Student: The target is a CHAD domain-containing protein from Ignisphaera: MIEQVNEVIKKLELAVNRHSMRVKQCKKALREYRRGAATDEDVRNSIAKLLRASKAIRKLLEQLNEYSHFDALDGEASERLHLLAFFISEVSVNEELELWHNILTDSNTIIGVEDLHAQLEHLEQLRQLAHKLFDKTKR

The starting binder is this nanobody: QVQLVESGGGLVQAEGSLRLSCLVSGDNFSTAIMGWYRQAPGKQREFVARILIASFAYYADSVRGRFTISKDNSKKTLYLQMGSLQPEDTAVYYCRLIVKPEYWGQGTQVTVSS

Structure prediction before any mutation:
């Protein structure tokens, strides 16, 4: 139980780092696309990887929010999770929102996203799950 | 079909205020991604403000702290509250709604005198 939660915490940290990398890769692909050095498919692929990384964070947050014994975590693990939850809600979500905002500013067409509204709802759910976990791991 | 009707533009003195309105006809206003753009004479159309889900609002650096975007879902109206207006804010302001295809309003003129 505790060892399984610690493994999910480690997976969450890796997923958060990957998400940050995918945001950067999308920004680069879009710059290259605008100057004619990348194809539609290059942009689609970078966005698909971002969407999967974003979903991976949500799935891990859902698993952690189902855990009922946070007082049984050692103080280091609880604090690590608390800081990750804060980072997700204040940095990861905002970085992805900023990407979508910038795409909407520069282009009417969103390559590789069938339903941007659904993706924005997903990000709101991500933020709410992170806030809930943040509250559960206070102390 | 979606139609956008802007209003609230006009002539105002520097440091003055205006509120622009964009009435939206059609379905799905509450879930729509919307924003404001402007175009000054001889310049390209530029982003002003956008509102996303959960009241996340984004602003061009030149208007941050002076302008506020909001939606009233019951009136199907997007607003831009403009304060501390300066002559460089003089432009035609356009409402935009992101759908497939996109929709733009006809624009409303804002003129700021010194």

Where do they meet?

Tutor: On a mostly helical stretch of the target. Numbering each chain sequentially, binder F47, R50 and Y58 gather around target H101, while binder Y37, R50 and R96 hydrogen-bond to target L104's backbone. Binder I33 and I53 cover target L120, and binder F56 rests against target L97. All structures and outcomes here are computed, not measured, with each effect reflecting how a structure prediction model rates the interface.

Student: What does T31N/Y58K do to the binder?

Tutor: T31, in CDR1, has a backbone hydrogen bond with target H117; Y58, in CDR2, leans on target H101. The pair is expected to help and becomes the working design. The pose shifts, N31 adds a hydrogen bond to target E121, and K58 forms a salt bridge with target E98. Either new pairing with an acidic residue could contribute.

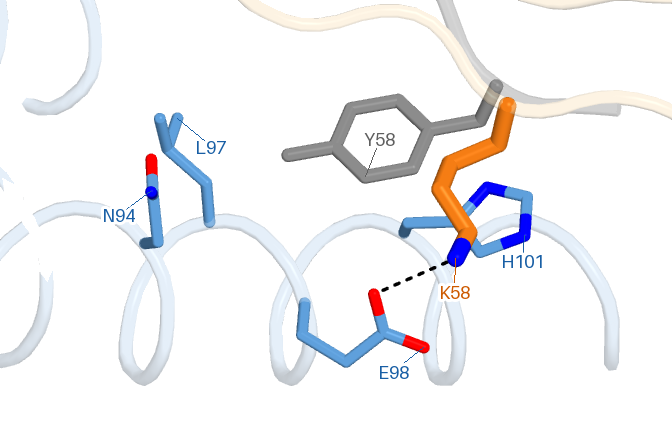
Y58K near target E98 and H101, with the old side chain gray, the new one orange and target residues blue. Here and below, any dashes link polar atoms that lie close in one sampled model; the text follows the consensus of the predictions, so the two can differ.

Student: And S55V/K58Y?

Tutor: S55 hydrogen-bonds to target R127, and K58 holds that salt bridge. Predicted affinity is lower. V55 finds no steady partner, and Y58 keeps only target H101. Losing the hydroxyl, the positive charge or both is the likely cost.

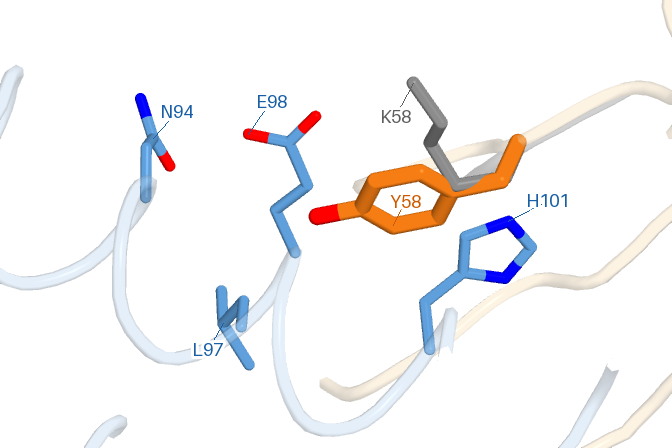
K58Y beside target E98 and H101.

Student: What about L52Y/S55L/K58P?

Tutor: L52 nestles among target L97, W100, H101 and L120; S55 and K58 supply those polar links. The modelled interaction gets much weaker, with no reliable pose. Tyrosine may crowd the site, or proline may distort the backbone.

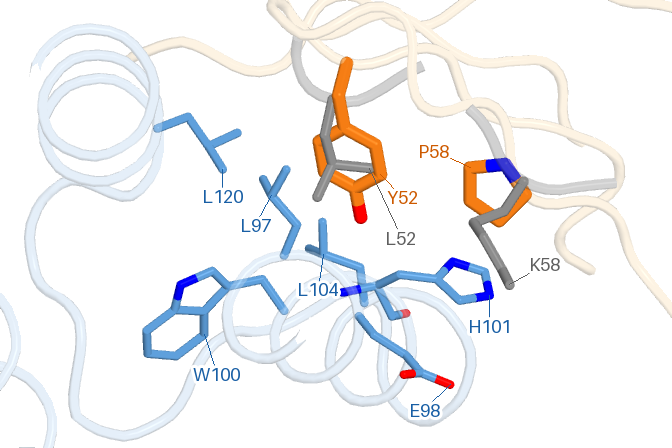
L52Y and K58P near target L97, E98, W100 and H101.

Student: How does I53V/K58F fare?

Tutor: I53 touches target L97, L120 and E124, while K58 pairs with target E98. This variant is expected to be a far weaker binder. Its placement is uncertain, but valine offers less nonpolar surface and phenylalanine cannot form a salt bridge.

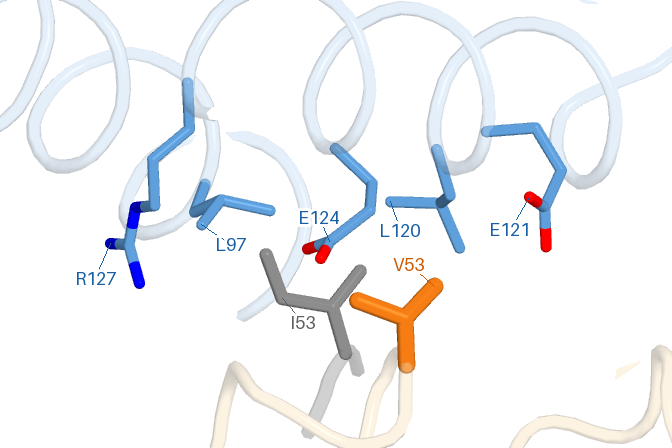
I53V near target L97, L120 and E124.

Student: What happens with I33V/I98Y/E102T?

Tutor: I33 contacts target L104, L116, H117 and L120. In CDR3, I98 grazes target L104 and H117, and E102 lacks a steady partner. Predicted affinity is much higher, making this the working design. V33 keeps target L104, and both V33 and Y98 make backbone hydrogen bonds with target H117, though N31 loses its hydrogen bonds. The smaller valine may let the loops settle differently, but no mutation is isolated.

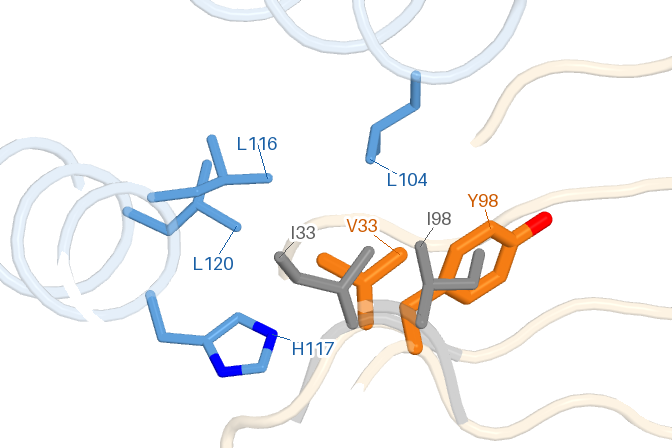
I33V and I98Y beside target L104, L116, H117 and L120.

Student: And N31Y/L52G/Y98F?

Tutor: N31 now only brushes target H117, E121 and E124, L52 occupies its largely nonpolar patch, and Y98 bonds to target H117. The combination is predicted to be strongly deleterious, leaving no trustworthy pose. Glycine removes leucine's packing surface, which is one possible cause.

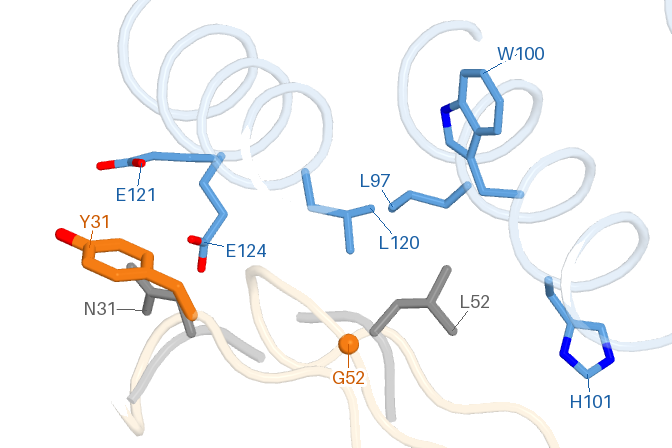
L52G and N31Y, overlaid on the earlier pose, near target W100, L120 and E121.

Student: What is the effect of A32S/V33I/F56L?

Tutor: A32 skims target H117, V33 contacts target L104 and H117, and F56 lies across target N94, L97 and E98. These mutations are expected to hurt greatly. There is no dependable structure to explain why, though the lost ring and added bulk at binder position 33 are candidates.

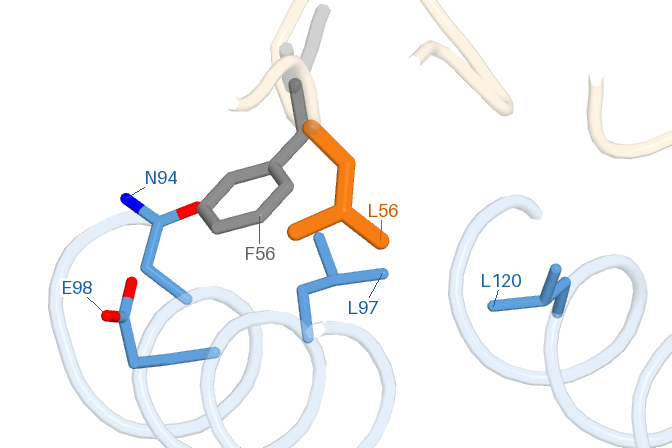
F56L, overlaid on the earlier pose, near target N94, L97 and E98.

Student: What about V33L alone?

Tutor: V33 has that contact with target L104 and its backbone bond with target H117. The modelled interaction gets weaker. Leucine reaches target L120 as well, but the bond disappears, suggesting that a compact fit matters more here than extra nonpolar contact.

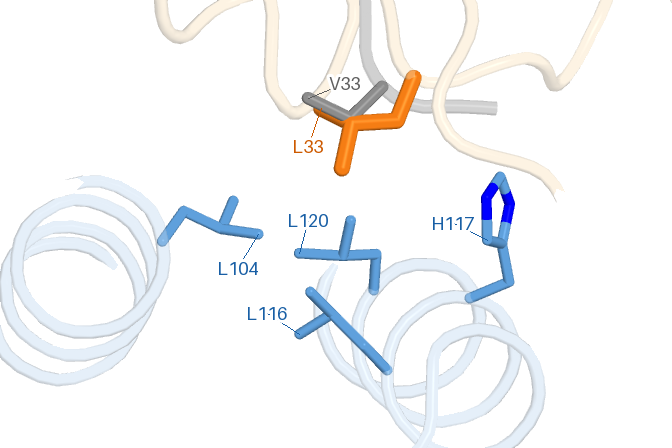
V33L among target L104, H117 and L120.

Student: And F56M alone?

Tutor: F56 covers target N94, L97 and E98. Predicted affinity is far lower, and no convincing pose emerges. Methionine is also hydrophobic, so the flat, rigid ring probably matters against this helix.

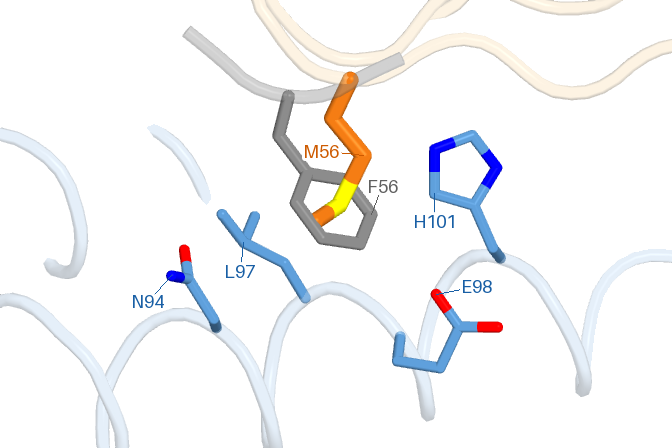
F56M beside target N94, L97 and E98.

Student: How about V33H/S55F/Y98S?

Tutor: V33 and Y98 bond to target H117, and S55 to target R127. This is expected to be a much weaker binder, with its position unresolved. Histidine and phenylalanine may be too bulky, while serine may leave a gap.

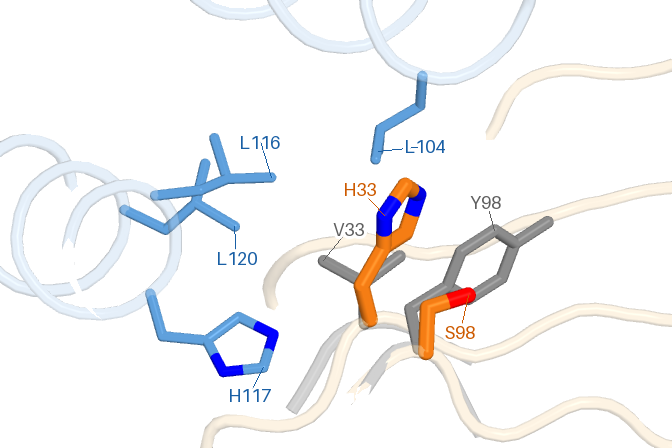
V33H and Y98S, overlaid on the earlier pose, near target L104 and H117.

Student: What does V33I/L52I/F56N do?

Tutor: V33 touches target L104, L52 the patch around target W100, and F56 the helix around target L97. The modelled interaction gets far weaker. I33 gains packing, but I52 loses target W100, and N56 gives up target N94 and E98 while bonding to target H101. Binder positions 33, 55 and 98 also lose hydrogen bonds. Together, the losses apparently outweigh the gains.

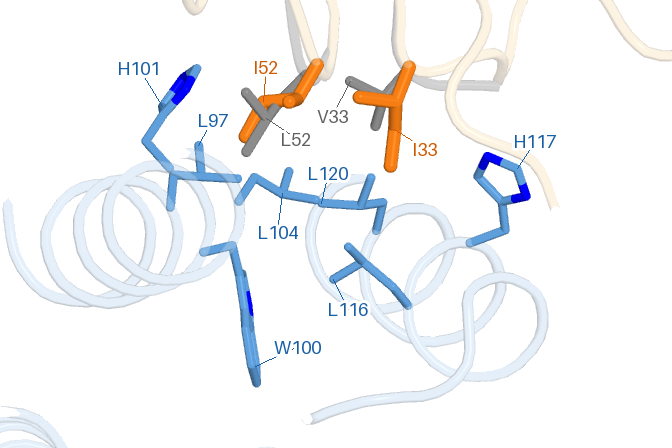
L52I and V33I near target W100, L104, H117 and L120.

Student: And R50K?

Tutor: R50 hydrogen-bonds to target H101 and T105 and lies against target L104. The mutation is predicted to be strongly deleterious. Lysine keeps both bonding partners but packs against H101 instead of L104, and binder Y98 loses its bond to target H117. Arginine's longer reach and flat end probably provide a fit that charge alone cannot.

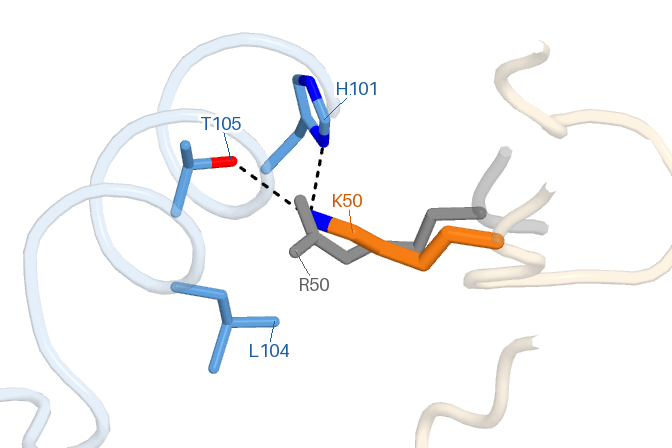
R50K beside target H101, L104 and T105.

Student: What about P101G?

Tutor: Binder P101, in CDR3, has no lasting target contact. The mutation is predicted to be beneficial and joins the working design. Glycine only grazes target N108, but the pose shifts: N31 bonds to target H117 in place of Y98, and R96 bonds to target L104's backbone. Removing proline's constraint may let the loop settle better.

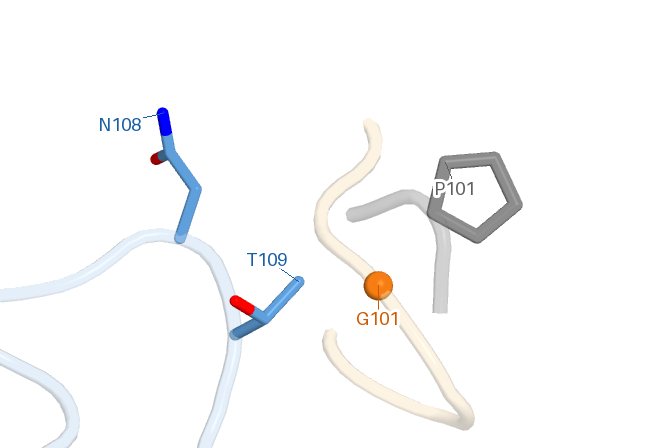
P101G near target N108 and T109, with the old binder overlaid on the new pose.

Student: How does N31Y/L52R/R96K fare?

Tutor: N31 bonds to target H117, L52 touches target L97, H101 and L120, and R96 bonds to the backbone of target L104 and S107. Predicted affinity is much lower, without a credible pose. Placing arginine's charge among leucines is a plausible cause, though the other mutations may also break hydrogen bonds.

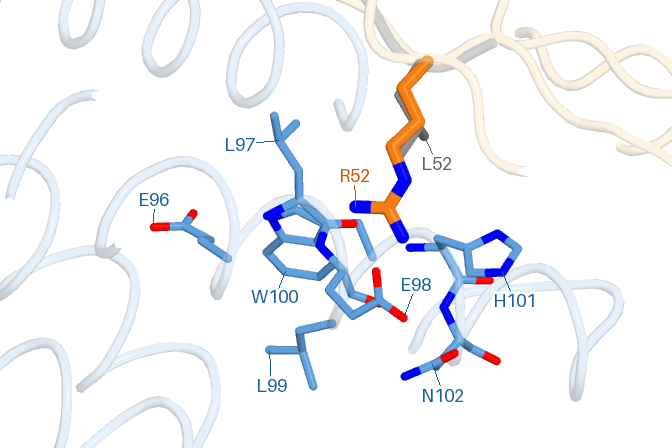
L52R, overlaid on the earlier pose, near target L97, W100 and H101.

Student: And L52I/F56Y/R96L?

Tutor: L52 and R96 hold those same contacts, and F56 still covers target N94, L97 and E98. The set is expected to hurt badly, and the binder cannot be placed reliably. Leucine cannot replace arginine's side-chain hydrogen bonds, and tyrosine's hydroxyl may fit poorly.

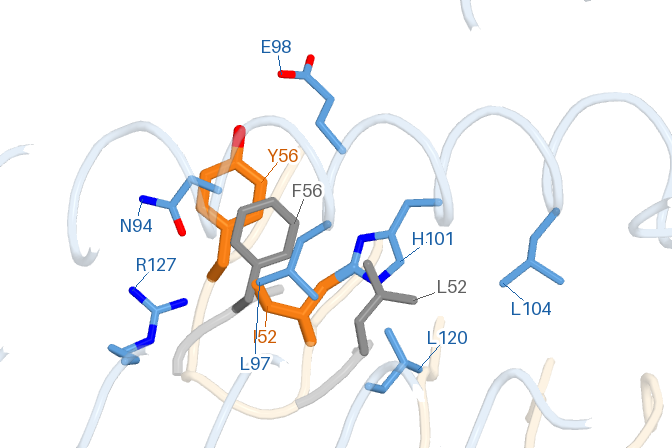
L52I and F56Y near target N94, L97, H101 and L120.

Student: What happens with L52I/A54P/A57I?

Tutor: L52 meets target L97, H101 and L120, A54 lightly touches target E124, and A57 has no steady partner. The modelled interaction gets stronger, so this becomes the working design. I52 keeps target H101 and L120, P54 and I57 add no contacts, and binder Y37 gains a hydrogen bond to target L104's backbone. Proline may stiffen CDR2, but the contacts explain little.

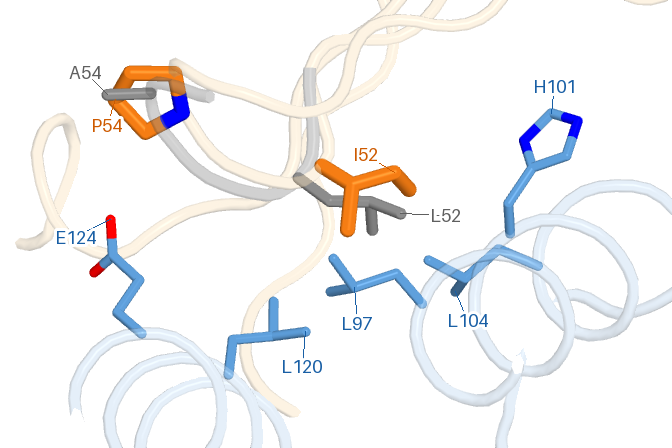
L52I and A54P near target H101, L120 and E124.

Student: Which design is best overall?

Tutor: That one, which is expected to be a far stronger binder than the start. It carries T31N/I33V/L52I/A54P/A57I/Y58K/I98Y/P101G/E102T: QVQLVESGGGLVQAEGSLRLSCLVSGDNFSNAVMGWYRQAPGKQREFVARIIIPSFIKYADSVRGRFTISKDNSKKTLYLQMGSLQPEDTAVYYCRLYVKGTYWGQGTQVTVSS

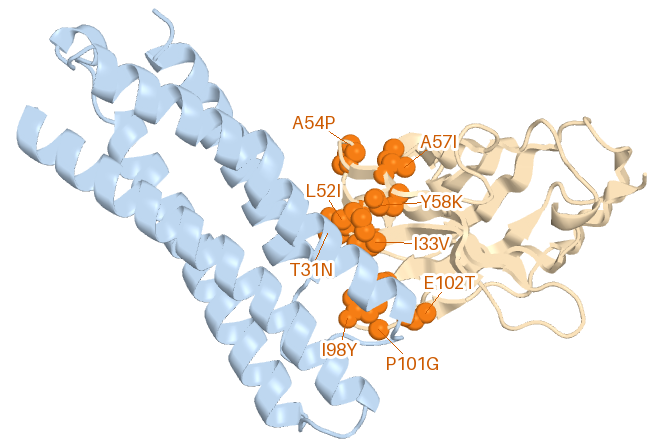
The whole complex, with the target pale blue, the binder pale orange and side chains that differ from the start as orange spheres.

Student: So what does this target want from a binder?

Tutor: The predictions favor nonpolar packing on its leucines, bordered by polar links. Single mutations give the clearest support for binder R50 against target H101, L104 and T105, the F56 ring over target L97, compact V33 against target L104, and flexible G101 in CDR3.

With less direct evidence, they favor aliphatic side chains at binder positions 52 and 53 near target L120, positive K58 opposite target E98, and aromatic Y98, which ends up against target L104, I110 and L116. Binder N31 bonds to target H117, while binder Y37, R96, Y98 and T102 bond to the target's backbone.

They disfavor leucine at binder position 33, methionine at 56 and lysine at 50, however conservative those look. Glycine, tyrosine or arginine at 52, and replacing R96, also look risky, though each appears only alongside other mutations.